Side-chain recognition between a minibinder and an archaeal methyltransferase

The target was a class I SAM-dependent methyltransferase from Methanonatronarchaeia. Its site combined an N-terminal helical region, a patch of aromatic and aliphatic side chains, and a set of loops offering backbone hydrogen bonds. All structures and binding effects described here came from computational prediction, not from measurement.

Target sequence: MIKKISRYLERRYSNSKFYFKIYATPYIGVLNREIKLSGIKNQEPKKPILNVGCGTMPFTAYYLAKKTGYSVIAIDQNQEMIEKAKKTIKTLEVQNKIQIKKQDAVKTDYSKYQAVFTALHTQPKKQVYRRYLETAEPETPLLIRKPRGLFKNHYDQIDIKPIRCTNHLMLTFDKTCLYMKE

Starting binder, 68 residues: GGADMTQDEFVEAAREAYRAAGGDPDSPEFRAAVEWMRDQYDRVPDRLDDDTLIIIALQFAAQLEFPQ

The predicted pose of the binder on its target:
């Protein structure tokens, strides 16, 4: 048993594209449900999608680009995460659709984006939501992942009533909720 | 058929995967995950093999180490 996990871990260090696909697989269903919730495919694509909190292995940005055909801007504030995410995007050869940027979500102009997909680990979510209200065009979808009850003390949340939510069977989060500026 | 991997071995695989990914398996977030991981193991069909369980353990570890 231990030898099998060691062989998988050895392959992890030698084939990052292979491991990206393994790690990303549970997000296929998540993004299917989130894209449906957003209504983005019923809109004319005039602006890119924003993914806030893309992380070092940007699974969300990858599936947003692949499943919708939109250009994706994926942002994070952590320089180490940005550098690793750029290497991942280069390895996956998707730089023509996905741009990784170091950017502060609480200072972002949300009018530039067709929809906003916010990661579970994004903080402070209330300030991001407030900035979205200040700058987004009306009816811009904002999607926010919500931690599973076991993880509510590990990830930031907002107490603002969503329009509706969709459910997931993920370890760390079990819902994504839709918000929309009037 | 079926898995030779026990529930404790499944959790240990996830622990090793999390450590290798850069996580701390003694962290509060991993401890919170263990109960859920054990519950998911109890729900898997008898037809899952050890290789599939290893992949699932890797995926749980990645959800903790690479939050989205």
């Amino acid at each position: 048993m231990i030898k099998k996990i060691s062989r998988y871990l050895e392959r992890r260090y030698s084939n990052s594209k292979f491991y990206f696909k393994i790690y990303a697989t549970p997000y296929i269903g998540v993004l299917n449900r989130e894209i449906k919730l957003s209504g983005i495919k019923n809109q004319e694509p005039k602006k890119p999608i924003l993914n806030v909190g893309c992380g070092t292995m940007p699974f969300t940005a990858y599936y947003l680009a692949k499943k919708t055909g939109y250009s994706v801007i994926a942002i994070d504030q952590n320089q180490e995460m940005i550098e690793k995410a750029k290497k991942t995007i280069k390895t996956l050869e998707v730089q023509n659709k996905i741009q990784i940027k170091k950017q502060d979500a609480v200072k972002t102009d949300y009018s530039k984006y067709q929809a906003v997909f916010t990661a579970l680990h994004t903080q402070p979510k209330k300030q991001v939501y407030r900035r979205y209200l200040e700058t987004a065009e009306p009816e811009t979808p904002l999607l926010i992942r919500k931690p599973r009850g076991l993880f509510k003390n590990h990830y930031d949340q907002i107490d603002i009533k969503p329009i509706r939510c969709t459910n997931h069977l993920m370890l760390t989060f079990d819902k994504t909720c839709l918000y929309m500026k009037e | 058929g079926g898995a030779d991997m026990t529930q404790d071995e499944f959790v240990e695989a996830a622990r090793e995967a999390y450590r290798a990914a850069g996580g701390d398996p003694d962290s509060p977030e991993f401890r919170a995950a263990v109960e859920w991981m054990r519950d998911q193991y109890d729900r898997v069909p008898d037809r899952l093999d050890d290789d599939t369980l290893i992949i699932i353990a890797l995926q749980f570890a990645a959800q903790l180490e690479f939050p989205q």

The binder's first helix lay by target M1 and L9, and its second by target F151, H154 and L171. The third ran from target I5 and Y8 toward L171, and the tail reached into the loops. Each trial was compared with the reference, the best design up to that point.

Trial 1 combined L58D, Q59P and F60V in the third helix. Binder L58 had rested on target I5 and Y8, Q59 had hydrogen-bonded to the backbone of target I22, and F60 had touched target L171. The combination appeared to impair predicted binding severely, and no reliable pose emerged. A charge against a hydrophobic surface and a proline within a helix were both plausible causes.

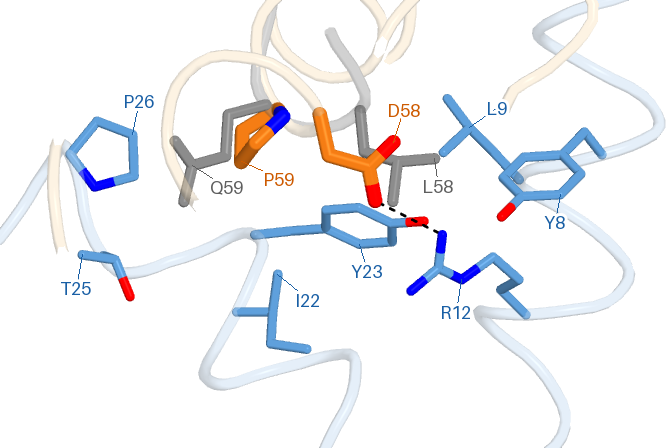
L58D and Q59P near target Y8, I22 and P26, with old side chains gray, new ones orange and target residues blue. The close-ups each come from a single predicted structure, whose polar contacts are dashed; the text counts only contacts that most of the models share.

Trial 2 introduced A13S, A32G and Q68M. Binder A13 had grazed target I5, A32 had met target F151, and Q68 had hydrogen-bonded to the backbone of target M57, F59 and T60. The set was a large downgrade to predicted binding, leaving the pose uncertain. Methionine lacks glutamine's hydrogen-bonding amide, although glycine may also have loosened the second helix.

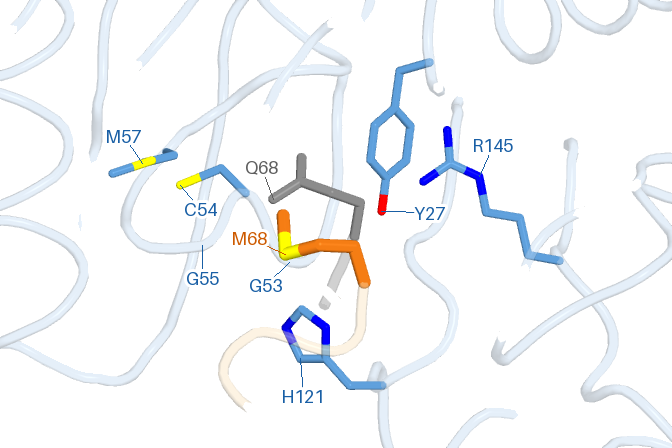
Q68M among target Y27, C54, M57 and R145.

Trial 3 tested E29L, at a second-helix position that had touched target H154. In this variant, the modelled interaction was strengthened, and it became the reference. The leucine lay against target F151 and Y155 as well as H154, and binder A33 also reached F151. This aromatic cluster probably suited a hydrocarbon side chain better than a carboxylate, which is costly to strip of water.

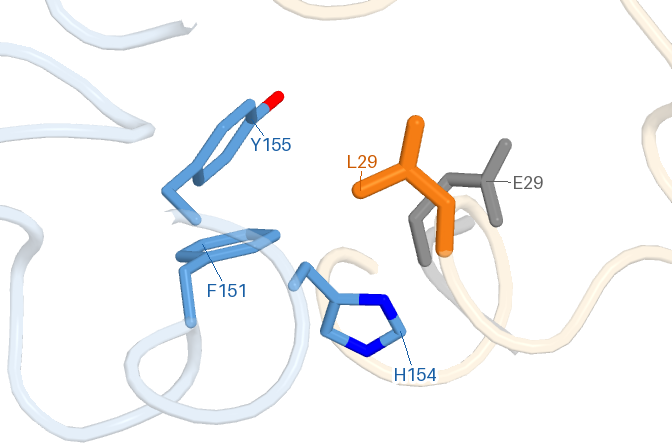
E29L beside target F151, H154 and Y155.

Trial 4 made L64F, replacing a leucine that had bridged target F151 and L171. The substitution appeared to impair predicted binding. The ring kept both partners and added target T172, but binder L29 lost target Y155 and binder A32 lost target F151. The extra bulk may have nudged the second helix out of position.

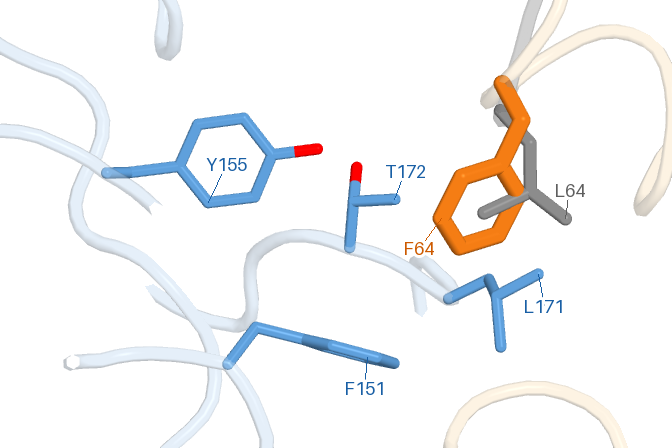
L64F near target F151, L171 and T172.

Trial 5 examined F66L in the tail, where the phenylalanine had rested against target Y23 and M57. This was a steep downgrade in predicted binding, and the variant could not be placed with confidence. Leucine is also hydrophobic, so the ring's size and flat face were likely what mattered.

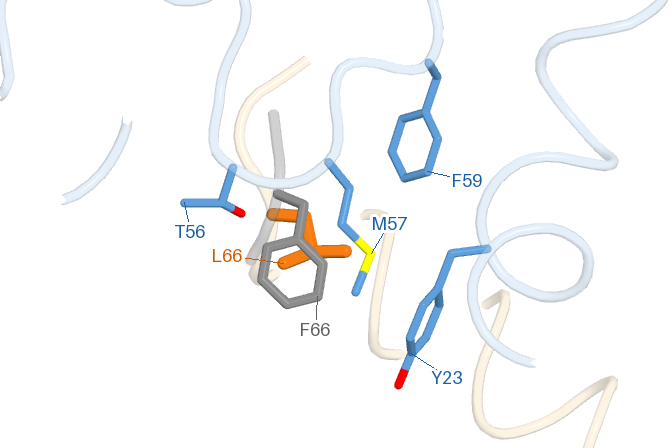
F66L beside target Y23, M57 and F59.

Trial 6 enlarged a second-helix residue with A33L. The alanine had touched target F151 and L171. In this variant, the computed interaction was greatly weakened. The leucine retained only L171, while binder L29 lost target Y155 and binder A20 lost target L9. A methyl group probably let the helix approach more closely than a leucine could.

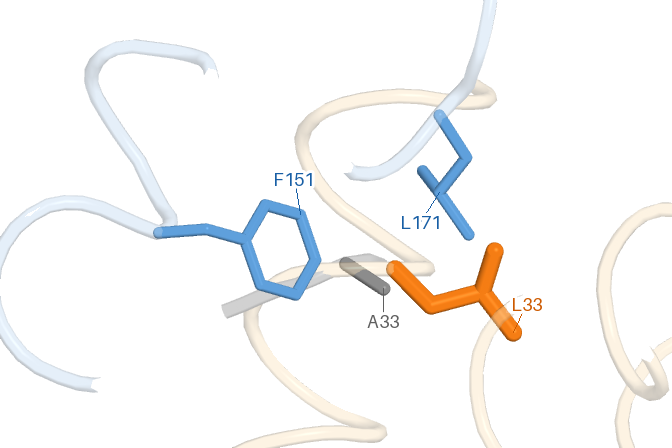
A33L with target F151 and L171.

Trial 7 joined A21E, P28E and F60M. Binder A21 and P28 had only brushed target R12 and H154, respectively, while F60 had lain on target L171. Together the substitutions appeared to impair predicted binding badly. With no dependable pose, the effect of the added charges could not be separated from that of the lost ring.

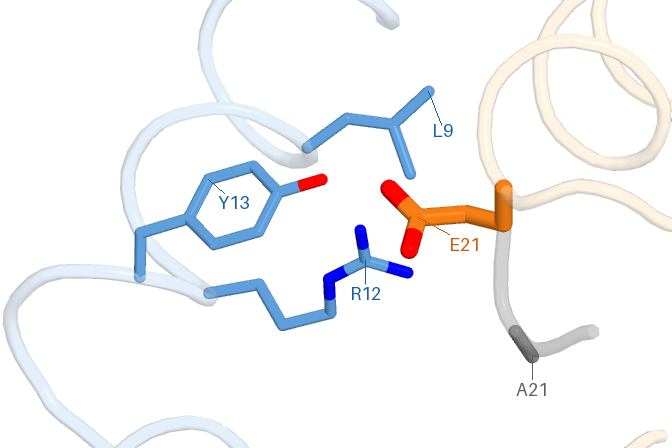
A21E near target L9, R12 and Y13, with the variant superimposed on the reference pose.

Trial 8 comprised P28K, D50W and L58F. Binder P28 had skimmed target H154, D50 had touched target M1 and formed a salt bridge with K4, and L58 had contacted target I5 and Y8. The trio amounted to a downgrade in predicted binding. The new lysine remained peripheral, the tryptophan spread over target M1, K4 and Y8, and the phenylalanine exchanged target I5 for L9. The added aromatic surface perhaps failed to repay the lost salt bridge and shifted packing.

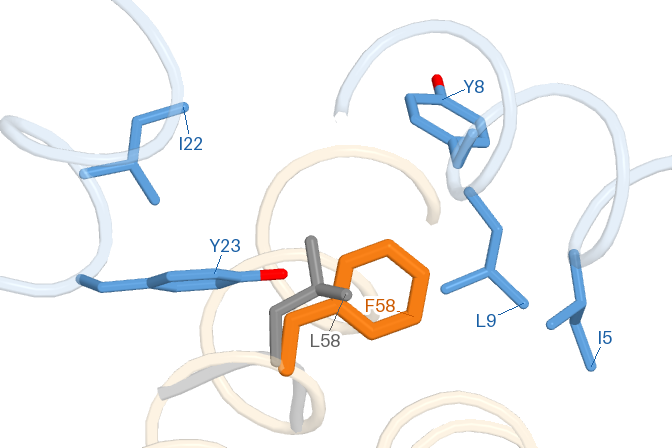
L58F among target I5, Y8, L9 and Y23.

Trial 9 brought together A21E, L58A and L64V. Binder A21 had been at the fringe of target R12, L58 against target I5 and Y8, and L64 against target F151 and L171. In this variant, the predicted interaction was sharply weakened, and no trustworthy pose was found. Shortening both leucines may have left gaps, though A21E could also have contributed.

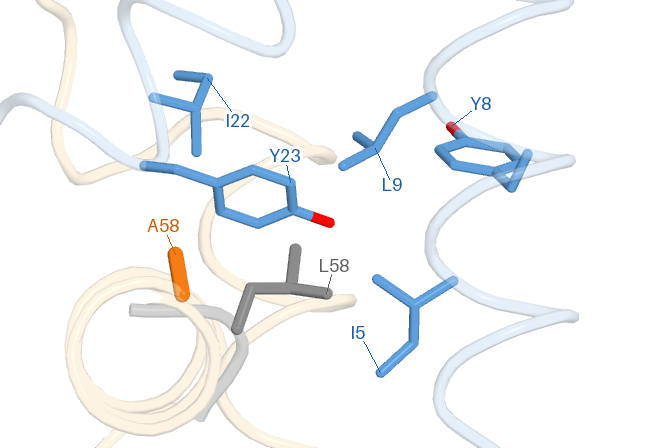
L58A near target I5, Y8 and L9.

Trial 10 tried A13S, A17V and L58I. In the reference, binder A13 touched target I5, A17 scarcely reached target L9, and L58 sat on target I5 and Y8. The substitutions appeared to impair modelled binding. The valine engaged target L9, but the serine drew back from I5, and the isoleucine traded I5 for Y23. Poorer coverage of target I5 was one possible explanation, and the salt bridge from binder D50 to target K4 also disappeared.

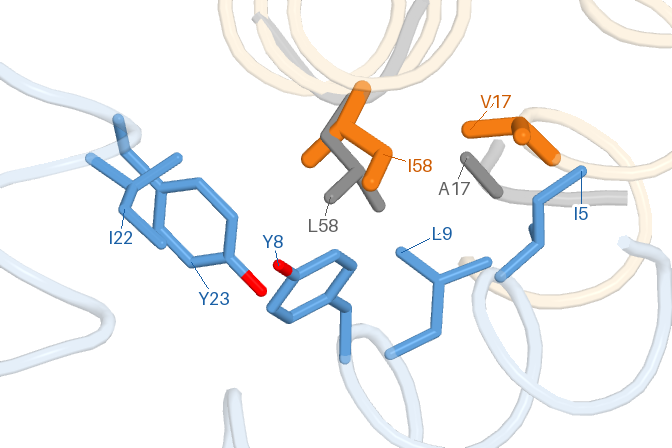
L58I and A17V near target I5, Y8, L9 and Y23.

Trial 11 applied E9D, Q63K and L64K. Binder E9 had contacted target M1, Q63 had hydrogen-bonded to the backbone of target L171, and L64 had lain against target F151 and L171. The result was a major downgrade to predicted binding, without a credible pose. Adjacent lysines were probably ill suited to this largely hydrophobic patch, but no substitution was isolated.

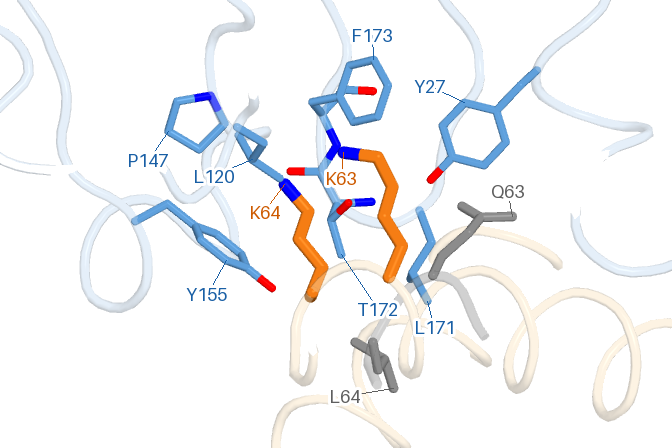
Q63K and L64K near target Y155, L171 and T172, with the variant overlaid on the reference pose.

Trial 12 combined P28S, W36V and F60Y. Binder P28 had made only glancing contact with target H154, W36 had covered target R148, L150, M170 and L171, and F60 had touched target L171. In this variant, the predicted interaction was strengthened, and all three were carried forward. The serine hydrogen-bonded to target H154, as did the backbone of binder L29. The valine met target R148, F151 and L171, while the tyrosine stayed on L171, now joined by binder M37. Removing bulk and adding a hydroxyl may have seated the second helix better, although the credit belonged to the set.

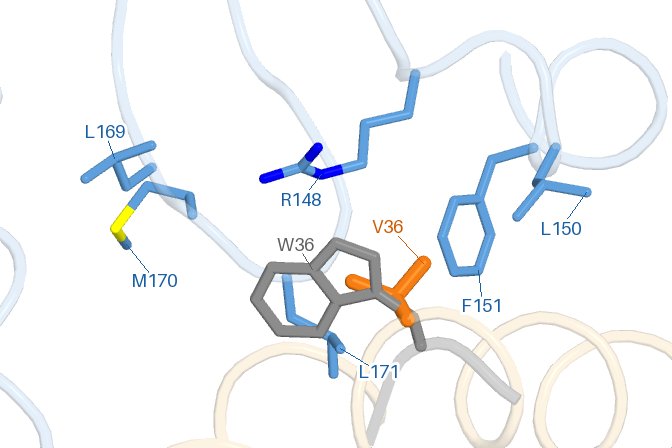
W36V among target R148, L150, F151 and L171.

Trial 13 introduced A21L, L64I and Q68P. Binder A21 had grazed target R12, L64 had touched target L171, and Q68 had hydrogen-bonded to the backbone of target C54, M57, F59 and T60. The combination appeared to impair computed binding. The new leucine reached target R12 and Y23, and the isoleucine kept L171. The proline met target Y27, R145 and F173 and retained a backbone bond to L120, but lost the bonds to the C54–T60 stretch. Removing the amide was a likely cost, as in trial 2.

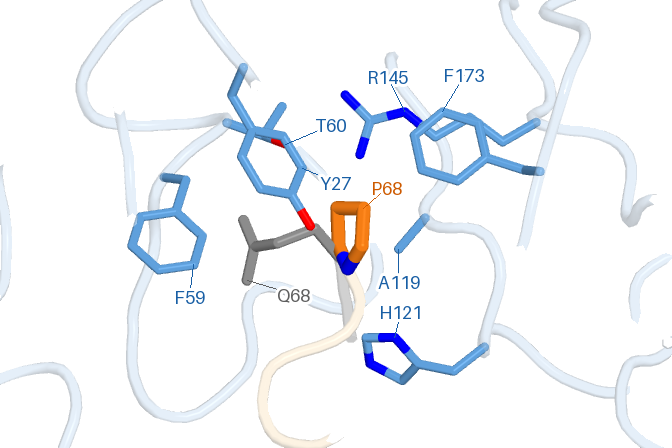
Q68P among target Y27, F59, H121 and R145.

Trial 14 tested Q63E alone. The glutamine had touched target M170 and hydrogen-bonded to the backbone of target L171. This was a roughly neutral substitution for predicted binding, and it was not adopted. The glutamate kept those contacts and added hydrogen bonds to the backbone and side chain of target T172. The cost of desolvating a charge may have cancelled their benefit.

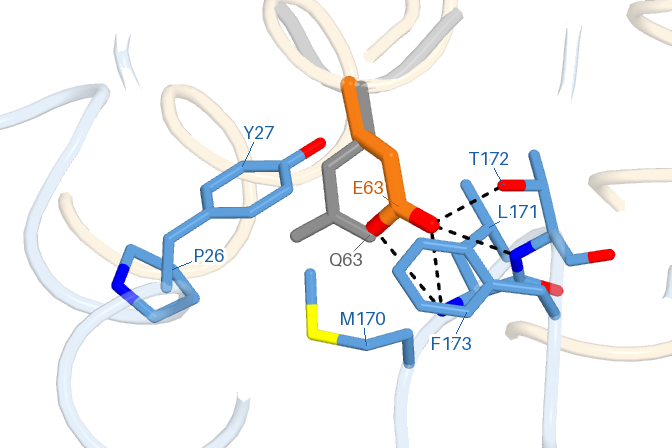
Q63E beside target M170, L171 and T172.

Trial 15 grouped A21L, P45A and Q63E. Binder A21 had brushed target R12, the loop residue P45 had lacked a steady partner, and Q63 had engaged target M170 and L171. In this variant, the modelled interaction was strengthened, making it the new reference. The glutamate again bonded to target T172, the leucine only skimmed target Y23, and the alanine had no lasting contact. Elsewhere, binder E16 reached target I2, and the backbone of binder S28 bonded to target H154. Since Q63E alone had been neutral, the other substitutions probably contributed, but the contacts did not establish how.

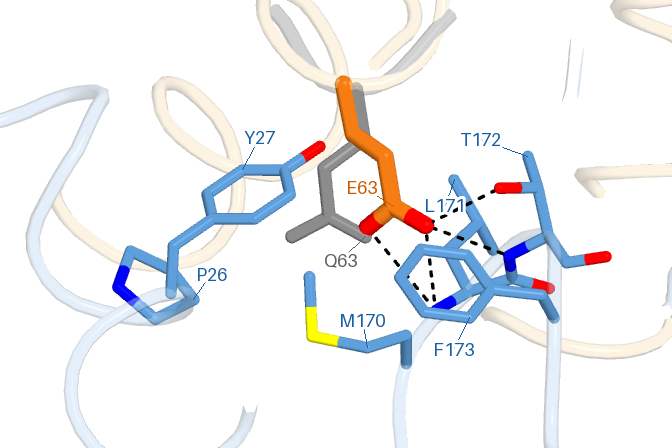
Q63E with target Y27, L171, T172 and F173.

Trial 16 made M37R, where the methionine had lain against target L171. The substitution appeared to impair predicted binding severely. The arginine still touched L171, and binder E16 lost target I5. So small a change in contacts hardly explained the result, though a charge beside a hydrophobic side chain may have been costly.

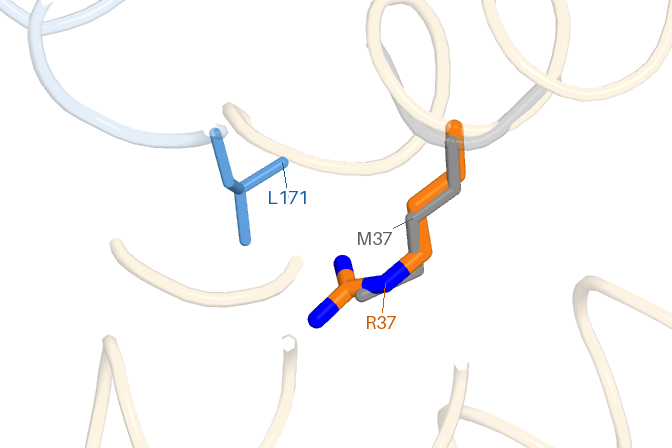
M37R next to target L171.

Trial 17 examined D51N, replacing an aspartate that had formed a salt bridge with target K4. It proved about neutral for predicted binding, and the reference was retained. The asparagine had no steady partner, suggesting that the bridge had been worth little, as is common where water competes for both charges.

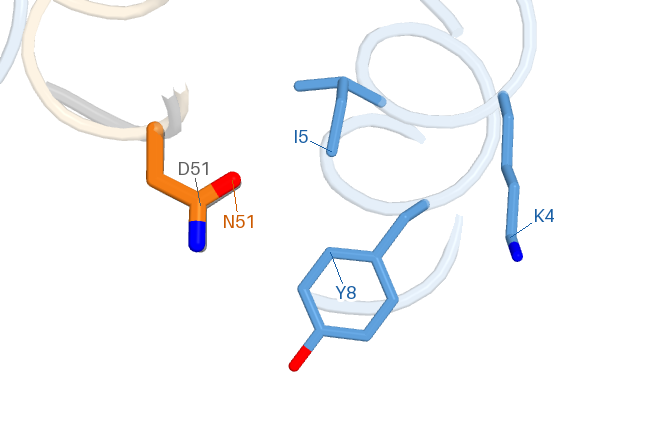
D51N near target K4, I5 and Y8.

The best design was that of trial 15, carrying A21L, P28S, E29L, W36V, P45A, F60Y and Q63E. Its predicted binding was far better than the starting design's, and its interface was modelled with confidence.

Final binder: GGADMTQDEFVEAAREAYRALGGDPDSSLFRAAVEVMRDQYDRVADRLDDDTLIIIALQYAAELEFPQ

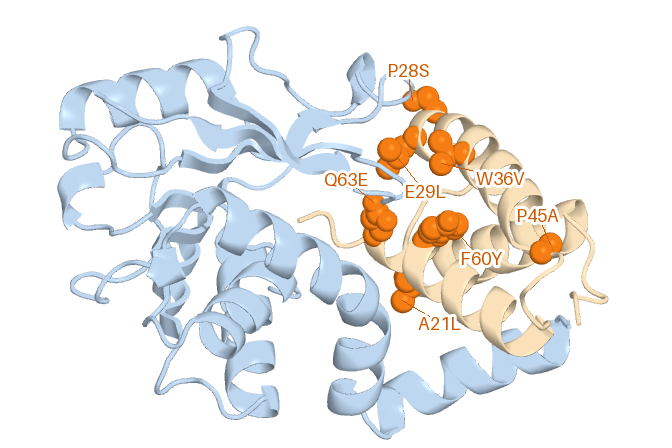
The final complex, with the target pale blue, the binder pale orange and side chains that differ from the start as orange spheres.

The predictions favored a close hydrophobic fit around target F151, Y155 and L171. Single substitutions supported leucine at binder 29 and 64, a small residue at 33, and methionine over arginine at 37. In the tail, they supported an aromatic ring at 66, against target Y23 and M57. Combined substitutions gave weaker support to leucine at binder 58, by target Y8, and glutamine at 68, whose amide could pair with the target's loop backbone. Serine at binder 28, valine at 36 and tyrosine at 60 were favored as a group, while 63 accepted glutamine or glutamate and 51 did not need its charge. The features to avoid, in these models, were extra bulk at binder 33 or 64, loss of the ring at 66, and charges against the target's hydrophobic patches.